Q: What is the target, and which sequences do we start from? I have a DUF4911 domain-containing protein from Desulfobacterales, possibly just one domain of it: MSTRKSYYRINRNQICFVRFILEAYEGIALMRTINAKKGIIEIMTAPGCENDVDEILHSLSQSIKMIPINGEQYNDE

The starting binder is this 120-residue nanobody: QVQLVESGGGLVQAGGSLRLSCAASGSVSSIYGAGWYRQAPGKQREVVATSVGDDVTLYADSVKGRFTISRDNDKNTVDLQMNNLKPEDTADYYCRAMVGLDYDDSDYYWGQGTQVTVSS

Co-folded model of the target and the binder:
């Protein structure tokens, strides 16, 4: 059972909005900004919390364009 | 340089309604995000509702359909309309806001809280 890391491109001016919302869920998800200029973020999901976090991300995507991207190069274990 | 002050708490019977208001004062430019949180005695603080930007709103499952968050940037207020209140909604309610000029120039603030008690 391991922490899930997923990566998204979003508008850079909306990084603060996603961070503000995810801080309300700090026990199950954390956000890290990978590249502020390009709007690249990492979302770490606690093991067993994937469904809860996916529901949050789905709700966000209704208003914030969140493009999933390949983040293998940012995964620094 | 910004203070958040909650009001509107009190004692109400189950099934009743309350409207909480959070007023920002001081060097207030714009509220870009806000949320209401609650903490019952002996429990961890939990999120109740959040609102960021123009159209992003999320609610805890336990309050969906009963609570409504709203922001008024002309008045620098964040309100929480609470309908069909239940005893399990009893808690201290705290406002949190992201205030600033734009997405790169914002700070985060907490209010001191307002008590809501729902009697059966």
């Amino acid at each position: 059972m391991s922490t899930r890391k997923s990566y998204y491109r979003i508008n850079r001016n909306q990084i603060c909005f996603v961070r503000f919302i995810l801080e309300a869920y700090e026990g199950i998800a954390l956000m890290r900004t990978i590249n502020a200029k390009k709007g690249i973020i990492e979302i770490m999901t606690a093991p067993g919390c994937e469904n809860d976090v996916d529901e949050i991300l789905h709700s966000l995507s209704q208003s914030i364009k969140m493009i999933p991207i390949n983040g293998e190069q940012y995964n620094d274990e | 340089q910004v203070q958040l002050v909650e009001s509107g708490g009190g004692l109400v019977q189950a099934g009743g309604s309350l409207r909480l208001s959070c007023a920002a004062s001081g060097s207030v430019s714009s509220i870009y995000g806000a949320g209401w949180y609650r903490q019952a005695p002996g429990k961890q603080r939990e999120v109740v509702a959040t609102s960021v930007g123009d159209d992003v709103t999320l609610y805890a499952d336990s309050v969906k359909g009963r609570f409504t968050i709203s922001r008024d940037n002309d008045k620098n207020t964040v309100d929480l309309q609470m309908n069909n209140l239940k005893p399990e909604d009893t808690a201290d309610y705290y406002c949190r806001a992201m205030v600033g000029l734009d997405y790169d120039d914002s700070d985060y603030y907490w209010g001191q809280g307002t008590q809501v008690t729902v009697s059966s």

A: The site on that target is mostly helical, running from R12 to Y25 and from S59 to the loop residue I64. Numbering is sequential along each chain, not by an antibody scheme, and all mutations are in the nanobody. Every structure and outcome here is computed, with no binding measured.

Q: The starting design is our incumbent, the best so far. How does G33S+R96S, in CDR1 and CDR3, compare?

A: It is predicted to be strongly deleterious, with no reliable pose. R96 lies against target F20 and forms a salt bridge with target E23, while G33 only grazes F20. Serine cannot supply that charge pair, a plausible cost, though either mutation could be responsible.

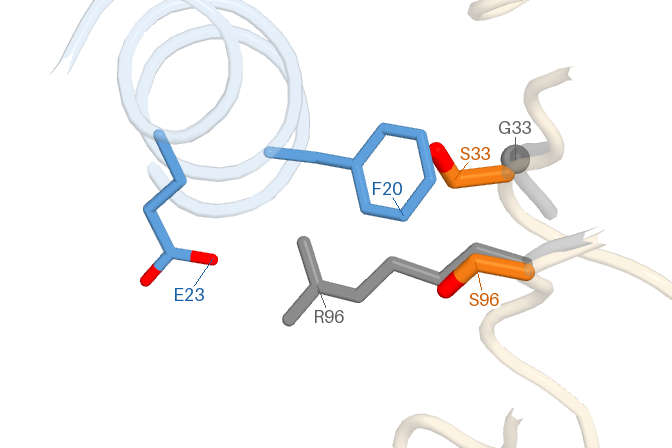
G33S+R96S laid onto the earlier pose near F20 and E23, with old side chains gray, new ones orange and target residues blue. Each close-up shows one of several predicted models, with close polar atoms joined by dashes; the discussion ignores those that don't recur across predictions.

Q: What about A34G+M98L?

A: This pair is predicted to be deleterious, and its placement is uncertain. In the incumbent, A34 in CDR1 just brushes target F20, and M98 in CDR3 nestles against target C16, F17 and F20. Branched leucine may fit there less well, but this design cannot separate the mutations.

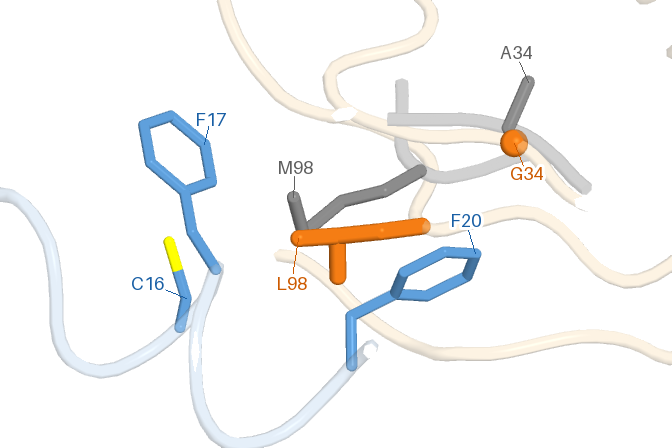
A34G+M98L beside target C16, F17 and F20.

Q: And A34G+S106L?

A: Predicted to be beneficial, it becomes the incumbent. CDR3 position 106 gains a hydrophobic contact with target C16, where serine had no stable partner. G34 still skims F20, and framework Y37 loses contact with target A24. The new packing may help, although neither mutation is tested alone.

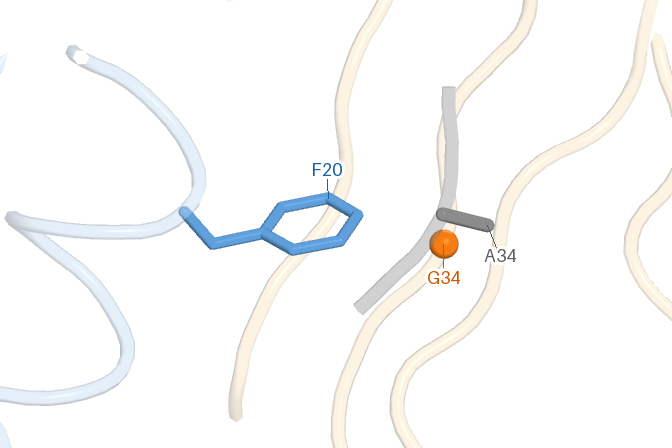
A34G next to target F20.

Q: What does V56N do in CDR2?

A: The prediction is deleterious. Valine rests on target S63 and I64, whereas asparagine, in a shifted pose, hydrogen-bonds to Q14 and touches F17. Binder Y37 and T50 gain contacts, but V52 loses target F20, and M98 and Y103 lose F17. The new interactions apparently fail to repay the lost aromatic packing.

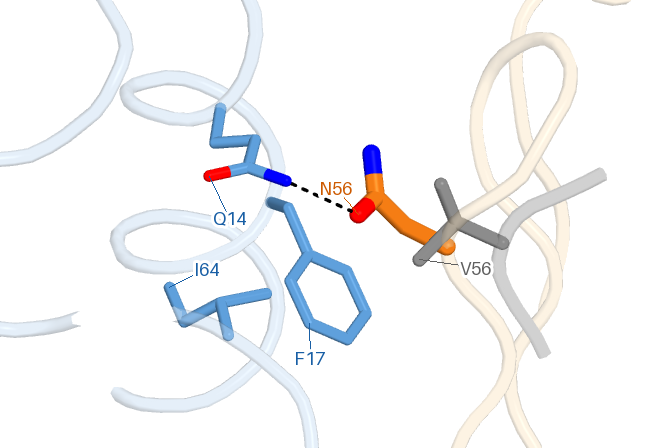
V56N with target Q14, F17 and I64, the old binder laid onto the new pose.

Q: How does M98L+Y103D fare in CDR3?

A: It is predicted to be strongly deleterious, leaving no dependable pose. Besides altering methionine's fit, it replaces a ring that covers target N13, C16 and F17 with a small, charged group. Either change could disrupt this patch.

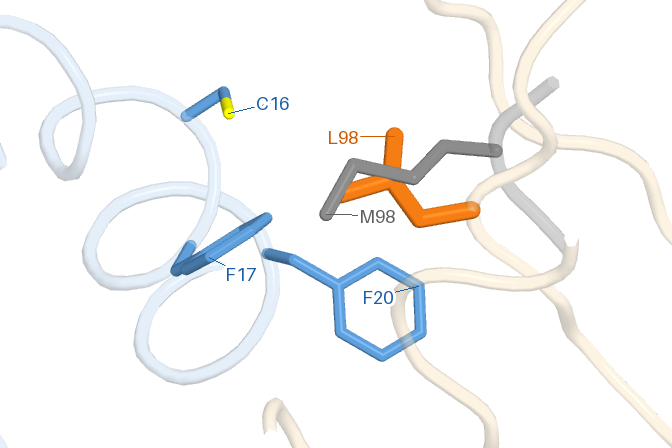
M98L among target C16, F17 and F20.

Q: And M98L alone?

A: That is also predicted to be strongly deleterious, again without a trustworthy pose, so M98L needs no help from Y103D to do damage. Both side chains are hydrophobic, which suggests that shape matters: flexible, unbranched methionine may follow target C16, F17 and F20 in a way leucine cannot.

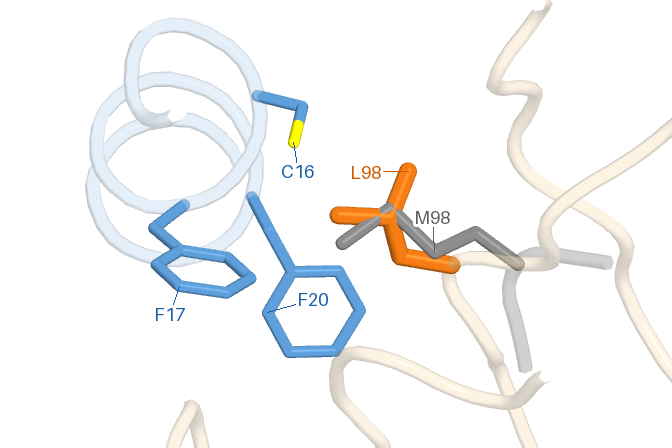
The single mutation M98L with target C16, F17 and F20.

Q: What happens with V52F+L106W?

A: A strongly deleterious effect is predicted, and the binder finds no convincing position. V52 in CDR2 already meets target F17, F20 and I21, and L106 meets C16. Large rings may overcrowd these contacts, though the blame cannot be divided.

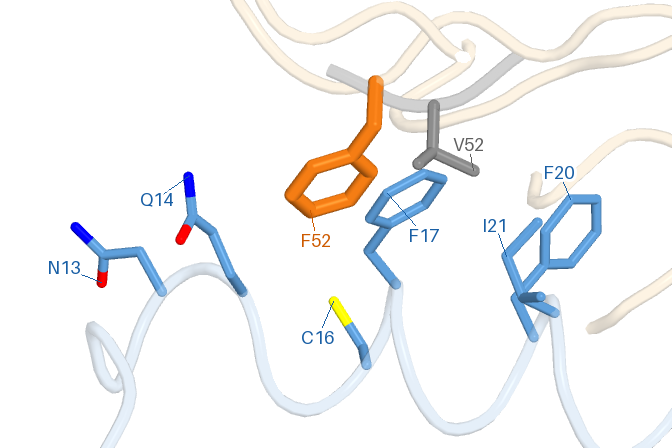
V52F with target N13, Q14, C16, F17, F20 and I21.

Q: What about V99I+Y108S in CDR3?

A: This design is predicted to be beneficial and takes over as incumbent. Position 99 has no steady target contact before or after. Serine 108 gives up most of tyrosine's contact with target F20, while binder R96 gains a hydrogen bond to the F20 backbone and packs against E23. Removing the ring may let R96 settle, but V99I could also contribute.

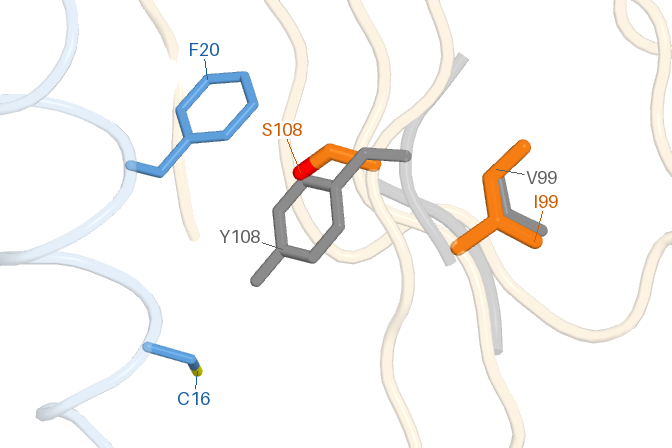
V99I+Y108S near target C16 and F20.

Q: And G35D+A97L, in CDR1 and CDR3?

A: They are predicted to be strongly deleterious together, with no reliable pose. Both original residues are small and only graze target F20. Added bulk, or a charge buried near that ring, could disturb the interface or the nanobody's own packing.

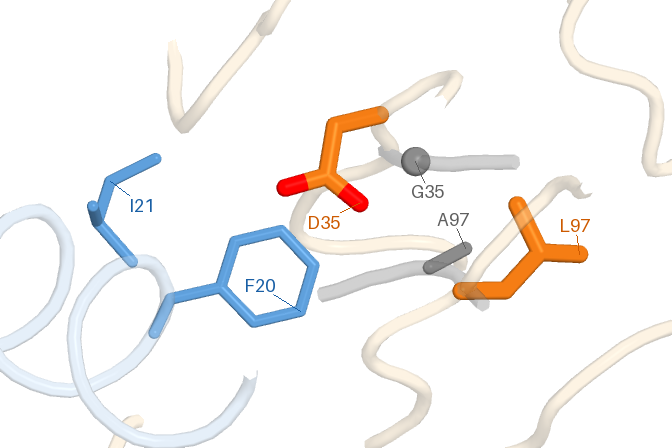
G35D+A97L near target F20 and I21.

Q: How does Y32H+R96T compare?

A: The predicted effect is strongly deleterious, and the pose is unresolved. Y32 in CDR1 leans on target F17, and R96 engages both F20 and E23. Threonine, like serine earlier, lacks the reach and charge for the salt bridge, but again a second mutation clouds the cause.

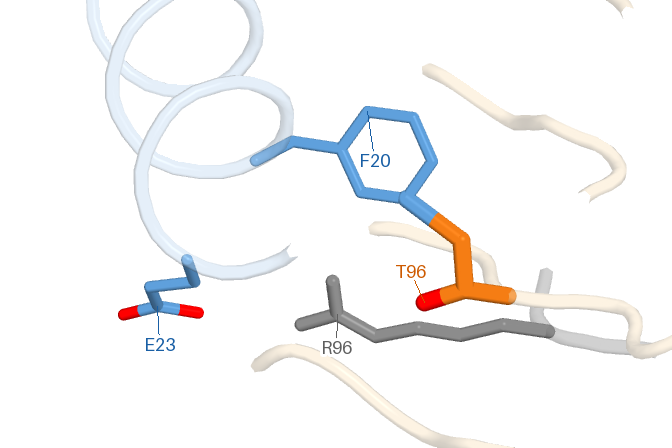
R96T beside target F20 and E23.

Q: What does R96K do?

A: It is predicted to be beneficial, giving a new incumbent. Lysine keeps the packing on target F20 and the salt bridge to E23, while dropping arginine's backbone hydrogen bond and packing against E23. Binder Y37 regains target A24. A long, positive side chain seems to be what counts, and the slimmer one may seat better.

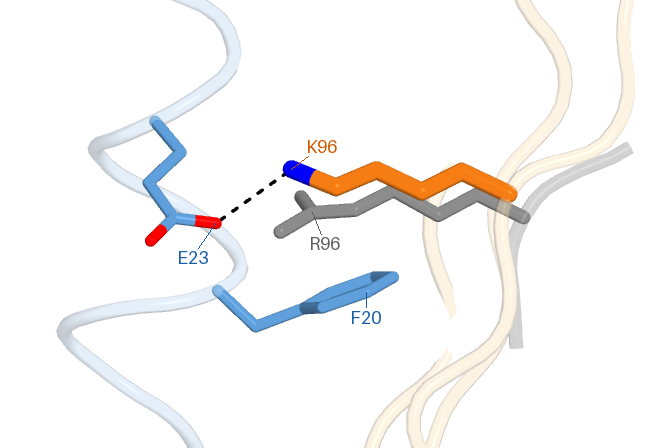
R96K beside target F20 and E23.

Q: And S30R in CDR1?

A: The prediction is neutral, so the incumbent stays. Neither residue makes a lasting target contact, and the added charge presumably faces solvent.

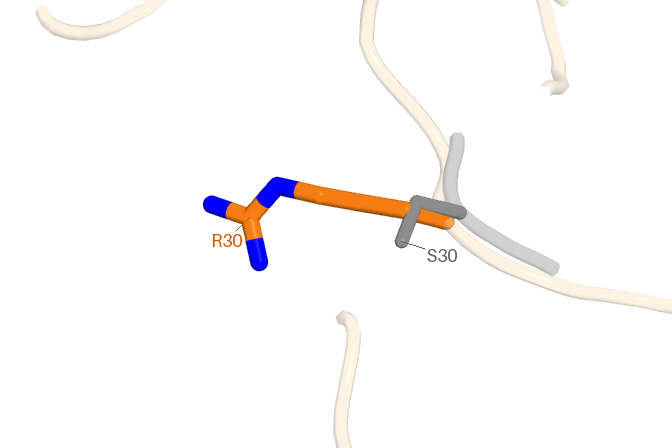
S30R, with no target residue close enough to draw.

Q: What about D107E in CDR3?

A: It too is predicted to be neutral and is not kept. The side chain lengthens with the same charge and still has no steady partner on the target.

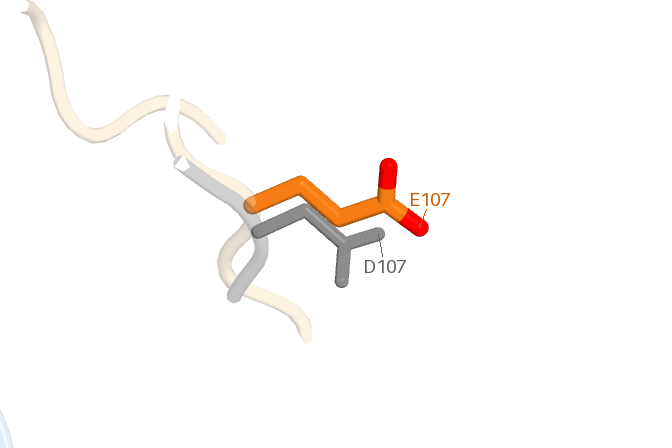
D107E, with no target residue near enough to show.

Q: How does G53L+S108N fare?

A: This combination is predicted to be strongly deleterious. Both positions go from glancing to real contact: L53 in CDR2 presses on target F17, and N108 meets F20 and hydrogen-bonds to E23. However, binder D55 loses its backbone hydrogen bond with target S63, and V56 leaves S63 and I64. The added bulk may lever CDR2 away, though neither mutation is isolated.

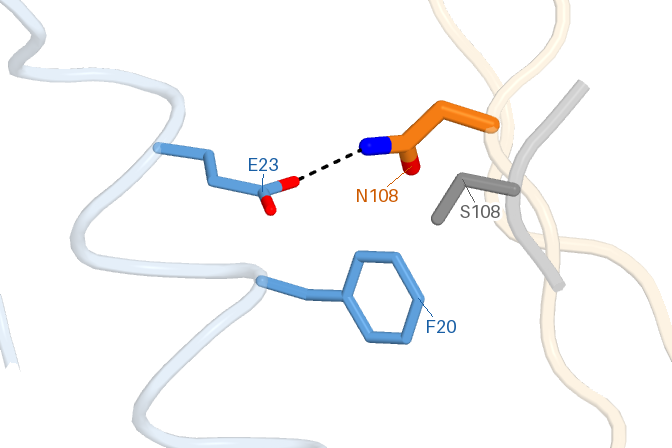
S108N beside target F20 and E23.

Q: And G34V?

A: It is predicted to be strongly deleterious, with no credible pose. Glycine barely reaches target F20, as did the original alanine. Branched valine is probably too big here, either for the interface or for the local fold.

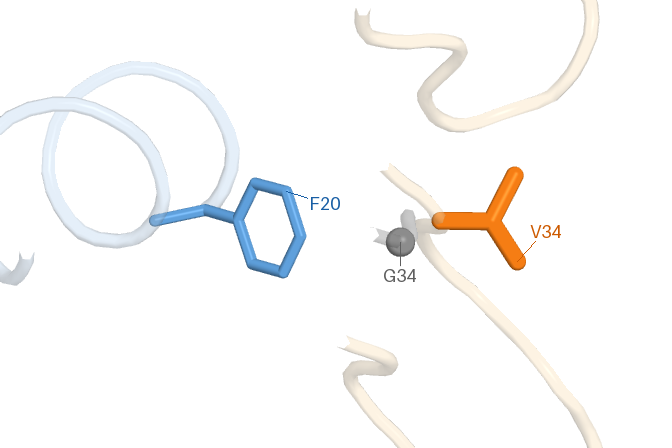
G34V next to target F20.

Q: What does S108T do?

A: A neutral result is predicted, and serine stays. Serine brushes target F20 and E23, and threonine only F20, so the extra methyl group appears to matter little.

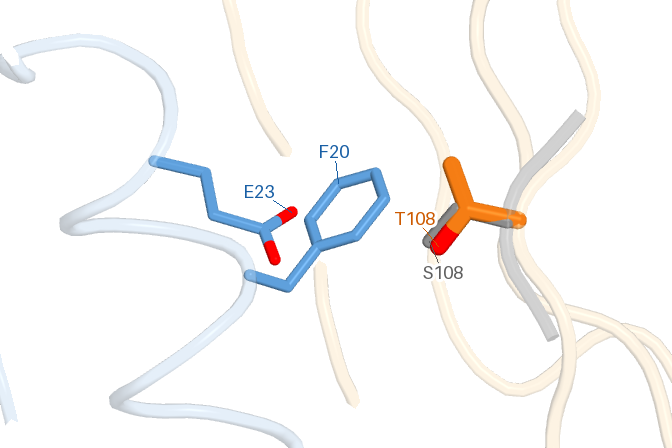
S108T near target F20 and E23.

Q: And M98Q?

A: That is predicted to be deleterious. Glutamine still touches target F20 and adds a hydrogen bond to the C16 backbone, but loses methionine's packing on C16 and F17. Taken with leucine, this suggests the position needs both an unbranched shape and a nonpolar character.

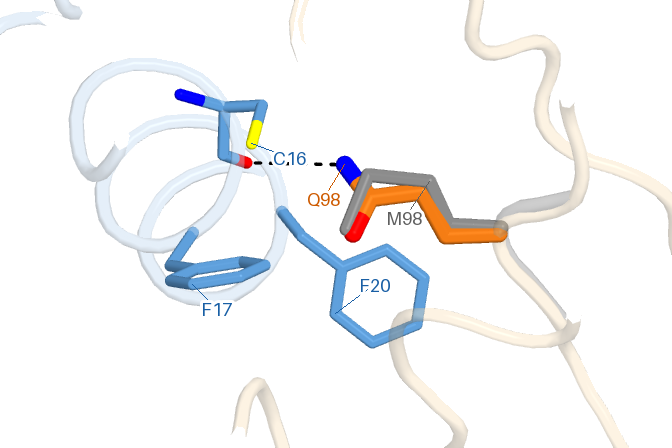
M98Q among target C16, F17 and F20.

Q: Which design is best overall?

A: The one carrying A34G+R96K+V99I+S106L+Y108S. It is predicted to be much better than the start, with moderate confidence in its interface: QVQLVESGGGLVQAGGSLRLSCAASGSVSSIYGGGWYRQAPGKQREVVATSVGDDVTLYADSVKGRFTISRDNDKNTVDLQMNNLKPEDTADYYCKAMIGLDYDDLDSYWGQGTQVTVSS

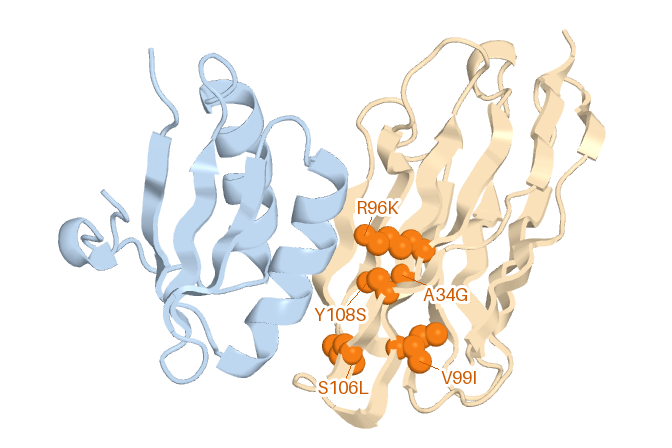
The final complex, with the target pale blue, the binder pale orange and side chains that differ from the start as orange spheres.

Q: So what does this target want from a binder?

A: The predictions favor close nonpolar packing around target C16, F17, F20 and I21, supplied by binder M98 and V52 and flanked by Y32, Y103 and L106. Salt bridges border this patch, from K96 to target E23 and from D104 to target R12, with lysine preferred to arginine at 96. In CDR2, D55, V56 and L58 hold the target's S59 to I64 stretch, while framework Y37 and V47 cover target A24 and Y25.

They also favor a tiny residue at binder position 34, and serine or threonine serves at 108. Avoid leucine or glutamine at 98, asparagine at 56 and valine at 34. On weaker evidence from paired mutations, avoid losing the charge at 96 or adding bulk at 35, 52, 53 and 97. Here, a new hydrogen bond is not predicted to make up for lost hydrophobic packing.